# Substitutions in a minibinder against a Sphingomonas PEP-CTERM protein

The binder covers a face of β-strands, rich in serine and threonine, and the loops around it, where hydrophobic and charged side chains lie among the small polar ones. This surface belongs to a PEP-CTERM protein-sorting domain-containing protein from Sphingomonas, and the 87-residue minibinder meets it with its first two helices. All complexes described here are computer models, and the outcomes drawn from them are predictions rather than measurements.

Target sequence: MTTAFVIAVPASAATLVAGSTGVAPTGGVPAGQGTLLASQVFSGQAFTFAATFNQAVYLNAAGTLDFYFQVIRTGAGSISNQEIRSFTISDFGAYLVDGYASALDPDGTGLFIAANNPNLANGTPSPSTTTFGRSPSGSVVTIEFGANGLTGTENSATYIFRTNATAYNNQGTFGIIDGSTLQGLTFQPIAAVPEPATWAMMLVGFGGIGLGMRRRKPRTSVSFA

Starting binder sequence: STQQLVQLIYMGVMAKINKLGIGSKAYSEAMFDYMEGYEKLQKKYRKMLKKQLNPDDPDADEEGFENEEEFLQEMEKLKQRTMKKLQ

Here is the predicted structure of the unmutated complex.
Amino acid sequence: MTTAFVIAVPASAATLVAGSTGVAPTGGVPAGQGTLLASQVFSGQAFTFAATFNQAVYLNAAGTLDFYFQVIRTGAGSISNQEIRSFTISDFGAYLVDGYASALDPDGTGLFIAANNPNLANGTPSPSTTTFGRSPSGSVVTIEFGANGLTGTENSATYIFRTNATAYNNQGTFGIIDGSTLQGLTFQPIAAVPEPATWAMMLVGFGGIGLGMRRRKPRTSVSFA
Amino acid sequence: STQQLVQLIYMGVMAKINKLGIGSKAYSEAMFDYMEGYEKLQKKYRKMLKKQLNPDDPDADEEGFENEEEFLQEMEKLKQRTMKKLQ
Repeated sequence: MTTAFVIAVPASAATLVAGSTGVAPTGGVPAGQGTLLASQVFSGQAFTFAATFNQAVYLNAAGTLDFYFQVIRTGAGSISNQEIRSFTISDFGAYLVDGYASALDPDGTGLFIAANNPNLANGTPSPSTTTFGRSPSGSVVTIEFGANGLTGTENSATYIFRTNATAYNNQGTFGIIDGSTLQGLTFQPIAAVPEPATWAMMLVGFGGIGLGMRRRKPRTSVSFA
Repeated sequence: STQQLVQLIYMGVMAKINKLGIGSKAYSEAMFDYMEGYEKLQKKYRKMLKKQLNPDDPDADEEGFENEEEFLQEMEKLKQRTMKKLQ
């Protein structure tokens, strides 16, 4: 016999509704992790800290995209030495987003490492430690470390955002934040660009496409973005 | 450099936002508003850089800033808009 009320509550994903703040992550790696599609590492130095930002995109078992992020504080900034308090990622506005935090290596690839800040441990950070937020437009997702930012050479949990997106690129913007910012390119979800045959089938048999082309009825040449 | 000037502008804004109480609702709202504008300006700046590096590429014809001065002016306008909301 299981403690069903406990399992039912933790099994619910932490959905980031547009405009929400203080959302506690769901602990651990979401089920059906799937296949790694891409990864990248960024390293840099801001005025008040230095950091590495590790990223990956997974095609999960449901056929949608999960985005993985980890901040590793690597040292002082070029001018002073302050903790990292948060980071942001962008261009999530069109998508459903469920947020997770894994204190442990989420995939065994060596790209992500276990968290070493006690308040970020075990993939279930306390609500008073790390929370997620989402801007009113939905576009910006924030990860706030709360009272216990990263100092020294500490690293965050791996934060995982399961979306309903099916395509991505690396033209998003991350920001790692304290009194200054370190920024760069990040993986982001994008709209799928149908193949030309798919465009034709959408125009002929797919009523939903007509919503975007309400005032136009012609068969159009498609272009790829 | 242009991005170093942007970091200085950013630091000024964050000093004001942080006074709202990190983790508070007011802080989160100000942070979201600023970061949405910041993201848009950085993307437009990258479109400018893409066109400068690839002037014959049709994909680089997306509308970016005319020059870095325009980008910095818009970053300063975003700062002033954010500061006004914090009053």

Each variant is made from the running best, initially the starting design, and compared with it.

(1) Tyr27Ala removes an aromatic ring from helix 2 of the binder, where it only grazes target Glu144. In this variant, the binder's predicted hold on the target is weaker. The model gives no reliable placement for the binder. So slight a contact does not explain the loss, and the ring may also support the binder's own structure.

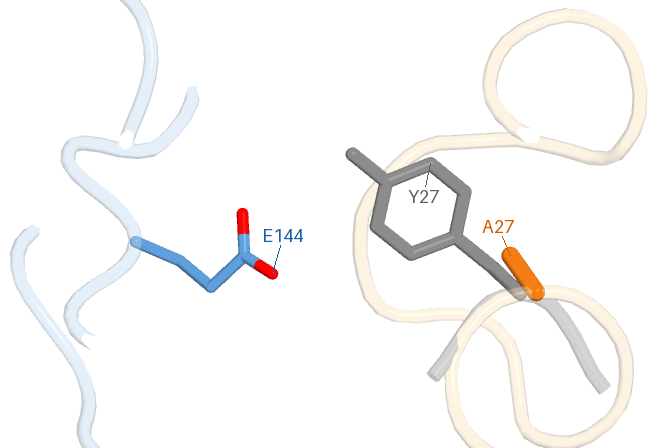
Tyr27Ala beside target Glu144, with the old side chain in gray, the new one in orange and the target's residues in blue. Dashes in these pictures mark polar contacts in a single prediction; the text follows the consensus of the predictions, so the two can differ.

(2) Gln7Phe puts an aromatic ring in helix 1, in place of a glutamine that rests against target Phe47. With Gln7Phe, the model suggests, the binder may well bind less avidly. Its position on the target becomes uncertain, so no pairing of the rings can be established. Phenylalanine may be too bulky or too nonpolar for this site.

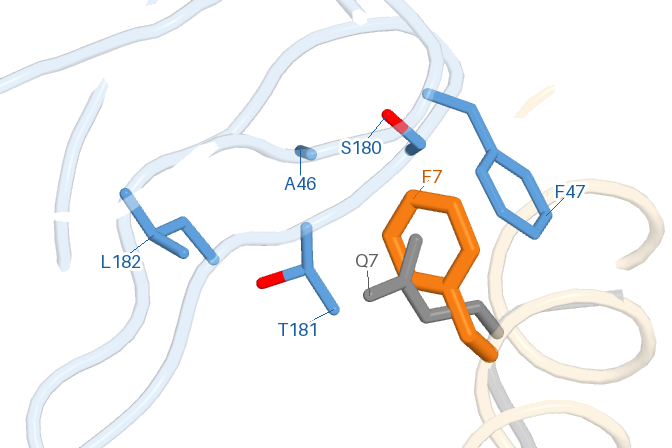
Gln7Phe laid onto the earlier design's pose, with target Ala46, Phe47, Ser180, Thr181 and Leu182.

(3) Lys43Ile replaces a helix 2 lysine that forms a salt bridge with target Asp91. In a word, the predicted effect is neutral, and lysine stays. Isoleucine only brushes target Thr173, and binder Glu36 loses its packing against target Val140. The salt bridge appears to contribute little, as is common for ion pairs that compete with water.

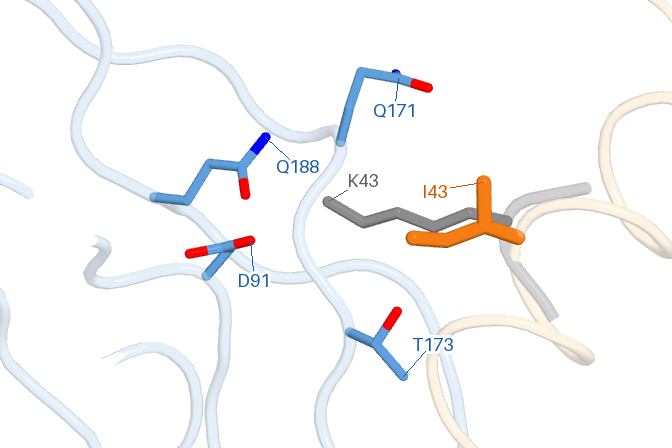
Lys43Ile with target Asp91, Gln171, Thr173 and Gln188.

(4) Glu36Lys reverses the charge of a helix 2 residue that hydrogen-bonds to Ser135 and Ser137 in a target loop and lies against target Val140. The modelled interface after this substitution is plausibly less stable. No dependable binding arrangement emerges. A lysine ammonium group cannot accept hydrogen bonds from serine hydroxyls, which is a likely cause.

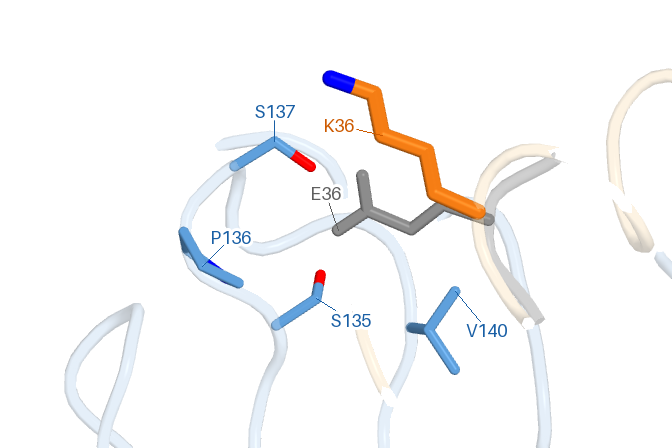
Glu36Lys with target Ser135, Pro136, Ser137 and Val140.

(5) Glu36Gln keeps the shape of the same serine-bound glutamate but turns its carboxylate into a neutral amide. The substitution reduces predicted affinity for the target. The complex is too uncertain for new contacts to be assigned. Because glutamine has the same reach, the result suggests that the serines need the stronger, charged acceptor.

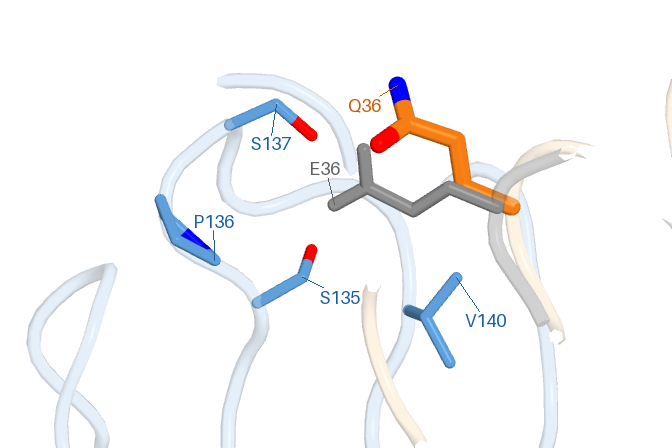
Glu36Gln with target Ser135, Pro136, Ser137 and Val140.

(6) Glu36His offers target Ser135 and Ser137 an imidazole ring in place of the binder's carboxylate. Computed against the running best, the outcome is negative for binding. Again the binder cannot be placed with confidence. Histidine can form hydrogen bonds, but it lacks the negative charge and probably cannot reproduce the geometry of the carboxylate oxygens.

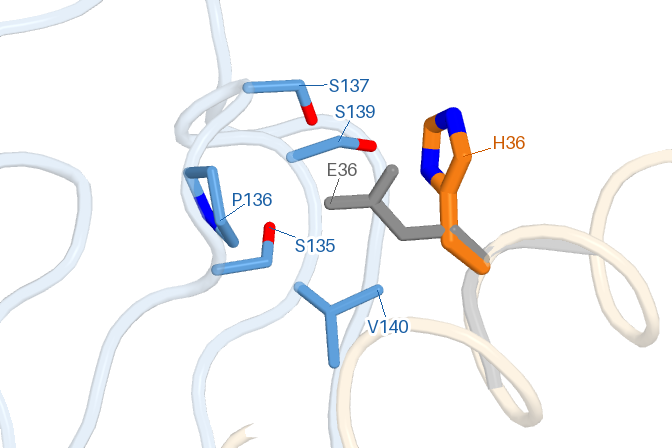
Glu36His laid onto the earlier design's pose, with target Ser135, Pro136, Ser137, Ser139 and Val140.

(7) Leu8Ile moves the branch point of a helix 1 side chain that sits against target Phe47. In this variant, the binder's predicted hold is essentially unchanged, and leucine is retained. Isoleucine meets the same ring, so either aliphatic shape seems to provide enough nonpolar surface.

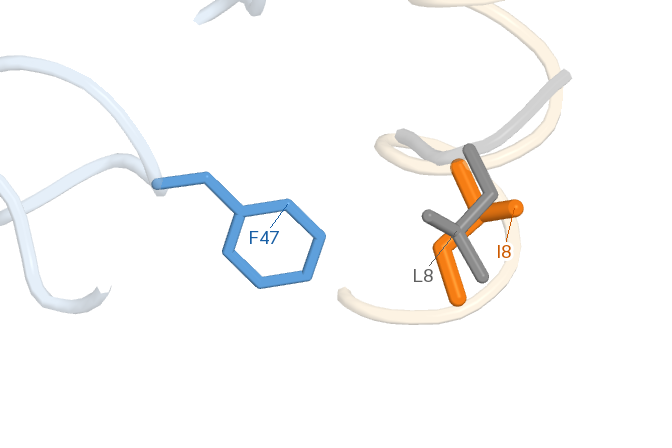
Leu8Ile beside target Phe47.

(8) Met14Trp enlarges a helix 1 residue that makes only glancing contact with target Ile177 and Asp178. With Met14Trp, the modelled binder may well bind far more avidly, and this variant becomes the running best. The indole packs against target Ile177 and Gly179. On helix 2, binder Ser28 gains a hydrogen bond to target Glu144, and binder Met31 settles against target Thr142 and Glu144. The broad ring probably fills space beside the glycine that methionine leaves open, and it may help seat both helices.

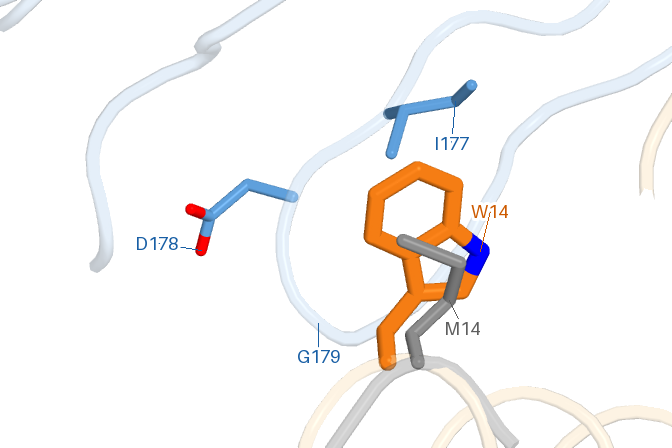
Met14Trp with target Ile177, Asp178 and Gly179.

(9) Met11Tyr, made with Trp14 in place, changes a helix 1 methionine that lies against target Phe47, Gly179 and Ser180. Summed up in a word, the prediction is worse. Tyrosine touches the same residues, so the contacts alone do not explain the result. A flexible methionine may fit between these target loops more easily than a rigid ring.

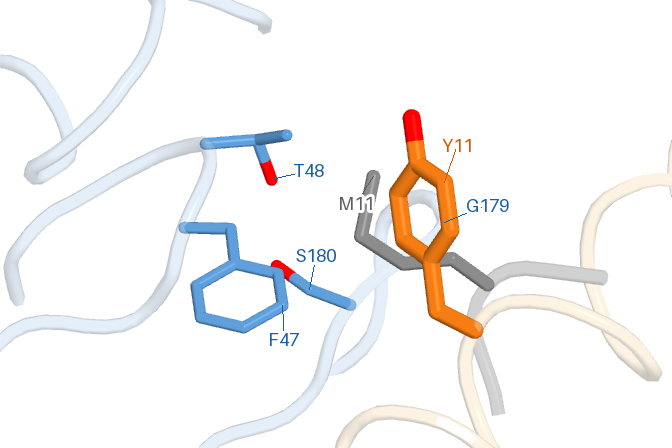
Met11Tyr with target Phe47, Thr48, Gly179 and Ser180.

(10) Asn18Tyr lengthens a helix 1 residue, one turn beyond binder Trp14, that has no consistent contact with the target. The modelled interface is plausibly more stable, and the substitution is carried forward. Tyrosine lies against target Arg85 and Gly179 and hydrogen-bonds to the backbone of that glycine. Meanwhile, binder Tyr27 replaces binder Ser28 as the hydrogen-bond partner of target Glu144. The gain likely comes from a side chain long enough to reach the target with both a flat ring and a hydroxyl.

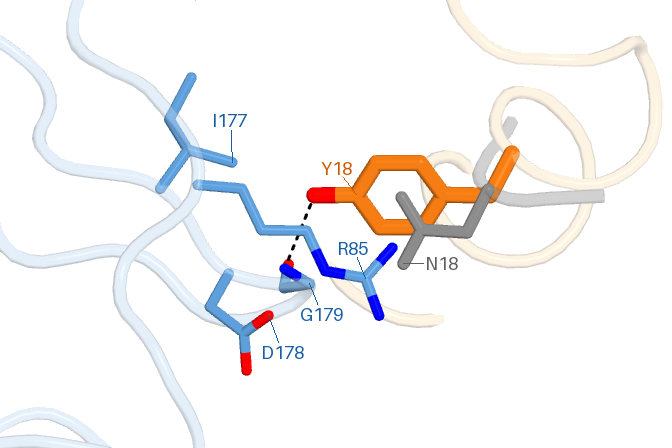
Asn18Tyr with target Arg85, Ile177, Asp178 and Gly179.

(11) Glu36Leu places a hydrophobic side chain where the binder's glutamate still bonds to target Ser135 and Ser137 and touches Val140. The substitution greatly reduces predicted affinity. Leucine makes no hydrogen bonds and only skims target Ser139 and Val140, and new packing between binder Tyr10 and target Ile177 does not compensate. The value of this position seems to lie in its polar bonds more than in covering the valine.

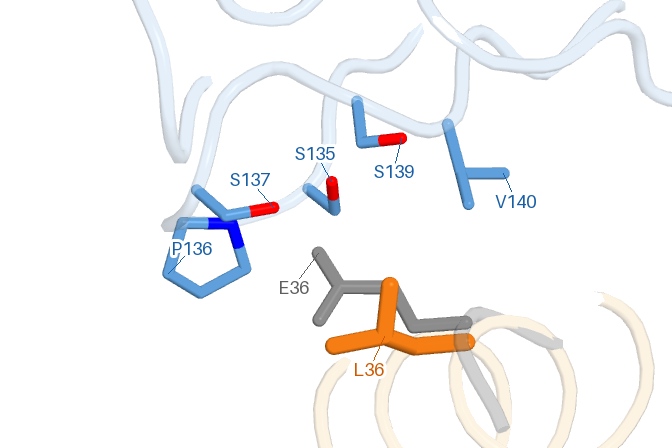
Glu36Leu with target Ser135, Pro136, Ser137, Ser139 and Val140.

(12) Tyr27Lys puts a positive charge in place of the helix 2 tyrosine, which now both packs against target Glu144 and hydrogen-bonds to it. Computed against the running best, the outcome is strongly negative for binding. Lysine does form a salt bridge with Glu144, and binder Gln3 and Tyr38 gain hydrogen bonds to target Gln183, but binder Tyr18 loses its bond to the backbone of target Gly179. Taken with the alanine variant, this suggests that the ring provides support that a complementary charge cannot replace.

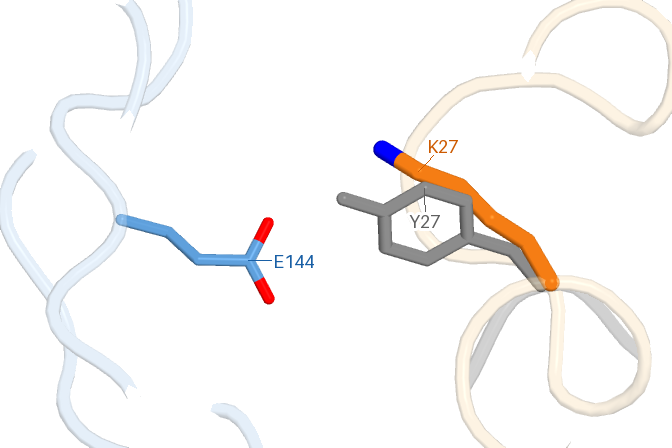
Tyr27Lys beside target Glu144.

(13) Glu36Lys is now made in the design carrying Trp14 and Tyr18, again replacing the partner of target Ser135 and Ser137. In this variant, the binder's predicted hold is much weaker. The model finds no trustworthy arrangement for the complex. The added aromatic contacts on helix 1 apparently cannot make up for losing the carboxylate on helix 2.

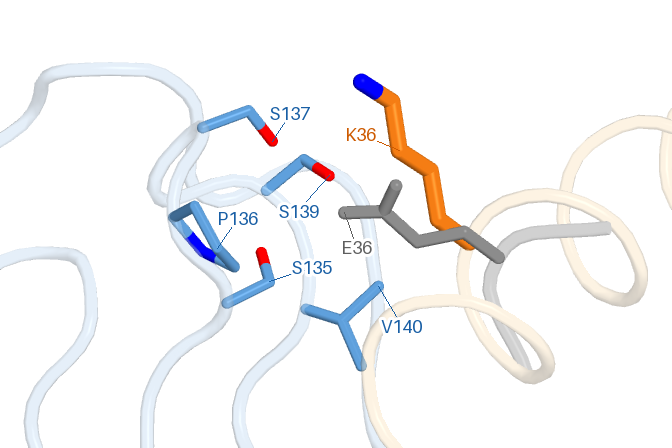
Glu36Lys with target Ser135, Pro136, Ser137, Ser139 and Val140.

(14) Tyr10Thr shortens a helix 1 side chain that lies along target Gly179, Ser180 and Thr181. With Tyr10Thr, the prediction is that the binder may well bind more avidly, and the variant becomes the running best. Threonine makes only light contact with Gly179 and Thr181, so the contacts do not account for the gain. One possibility is that a smaller residue eases crowding at a target loop also engaged by binder Trp14 and Tyr18.

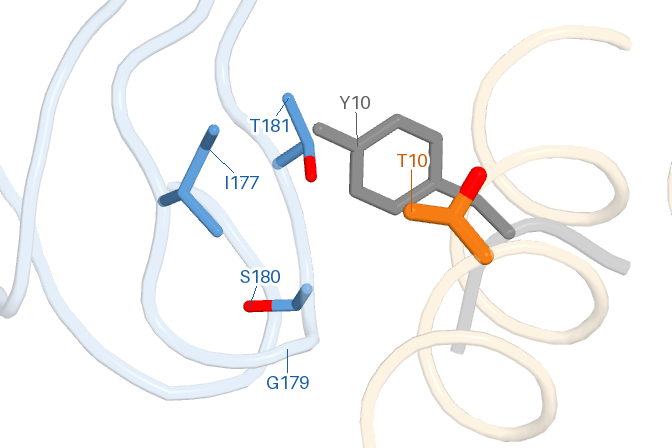
Tyr10Thr with target Ile177, Gly179, Ser180 and Thr181.

(15) Arg46Asn replaces a helix 2 arginine that hydrogen-bonds to target Thr173 and the backbone of Gln171 while resting on Leu185. In a word, the computed result is neutral, and arginine stays. Asparagine keeps only the leucine contact. Elsewhere, binder Thr10 bonds to the backbone of target Gly179 and packs against Thr181, binder Glu36 bonds to the backbone of target Ser137, and binder Tyr38 loses its packing with target Gln183. These changes may cancel, or the arginine's bonds may simply be worth little.

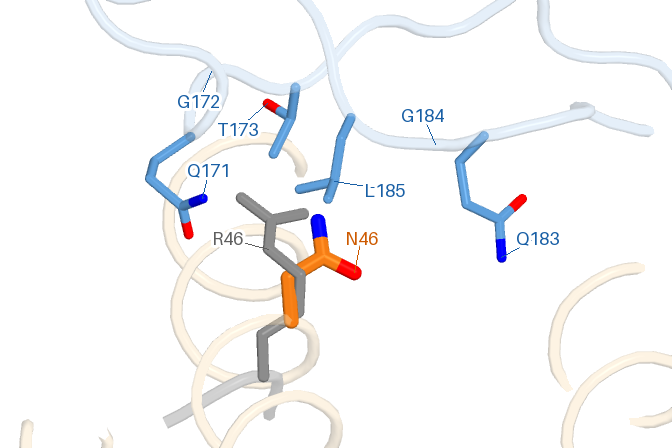
Arg46Asn with target Gln171, Thr173, Gln183 and Leu185.

(16) Glu39Asp shortens an acidic helix 2 residue that touches target Ser90 and Thr173, close to the like charge of target Asp91. The modelled interface is plausibly as stable as before, and the substitution is not kept. Aspartate adds hydrogen bonds to Ser90 and Thr173, while binder Met31, Met35 and Tyr38 gain packing with target Glu144, Val140 and Thr173, respectively. Either acid remains near Asp91, and the cost of stripping water from the polar groups may offset the new bonds.

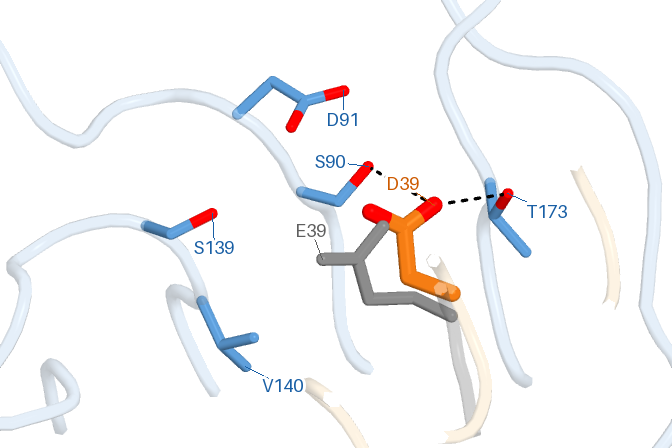
Glu39Asp with target Ser90, Asp91, Ser139, Val140 and Thr173.

(17) Gln42Met exchanges a helix 2 amide that leans on target Gln183 for a nonpolar side chain of similar length. The substitution is about neutral with respect to predicted affinity, so glutamine remains. Methionine keeps that contact and also reaches target Thr173, which suggests that the site accepts either polarity without rewarding the extra packing.

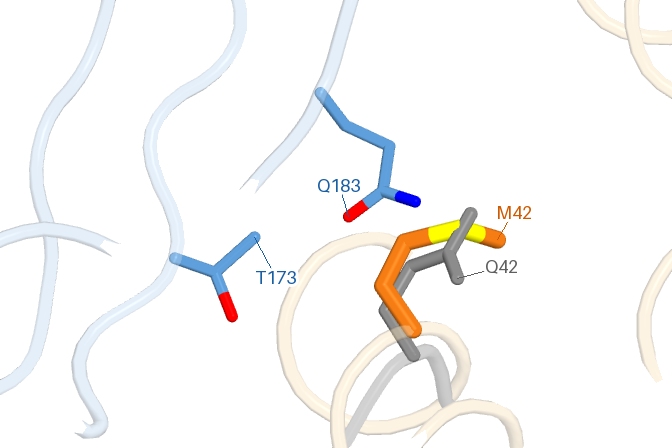
Gln42Met with target Thr173 and Gln183.

The best design overall is variant 14, which carries Tyr10Thr, Met14Trp and Asn18Tyr. It is predicted to bind far better than the starting design, and its interface is modelled with confidence.

Final binder sequence: STQQLVQLITMGVWAKIYKLGIGSKAYSEAMFDYMEGYEKLQKKYRKMLKKQLNPDDPDADEEGFENEEEFLQEMEKLKQRTMKKLQ

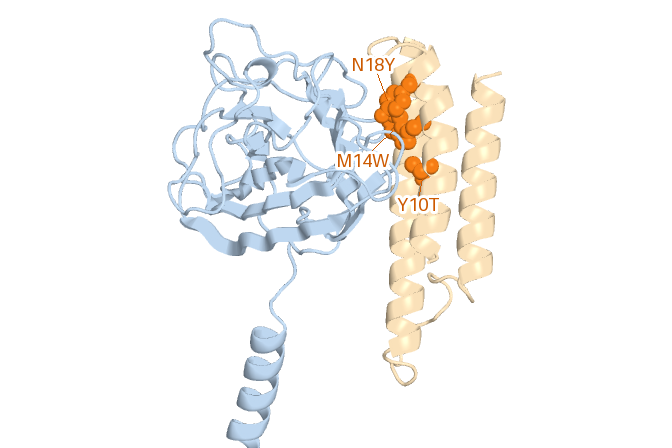
The whole final complex, with the target in pale blue, the binder in pale orange and the side chains that differ from the start as orange spheres.

On helix 1 of the binder, the predictions favor large aromatic residues at specific sites: tryptophan at position 14 against target Ile177 and Gly179, and tyrosine at 18 against target Arg85 and the Gly179 backbone. With these in place, threonine is preferred to tyrosine at 10. Around target Phe47, they favor binder Gln7 and Met11 over the aromatic replacements tried, and accept leucine or isoleucine at 8.

On helix 2, the predictions favor glutamate at 36 to accept hydrogen bonds from target Ser135 and Ser137, and tyrosine at 27 beside target Glu144. Binder Phe32 covers a broad patch including target Thr21, Pro136 and Thr142, although no variant tests it. Binder positions 39, 42, 43 and 46 each tolerate the substitution tried, even where a salt bridge or hydrogen bonds are lost. The changes to avoid, on these predictions, are replacing the carboxylate at 36, trading the ring at 27 for a small or positively charged side chain, and placing aromatic rings at 7 or 11.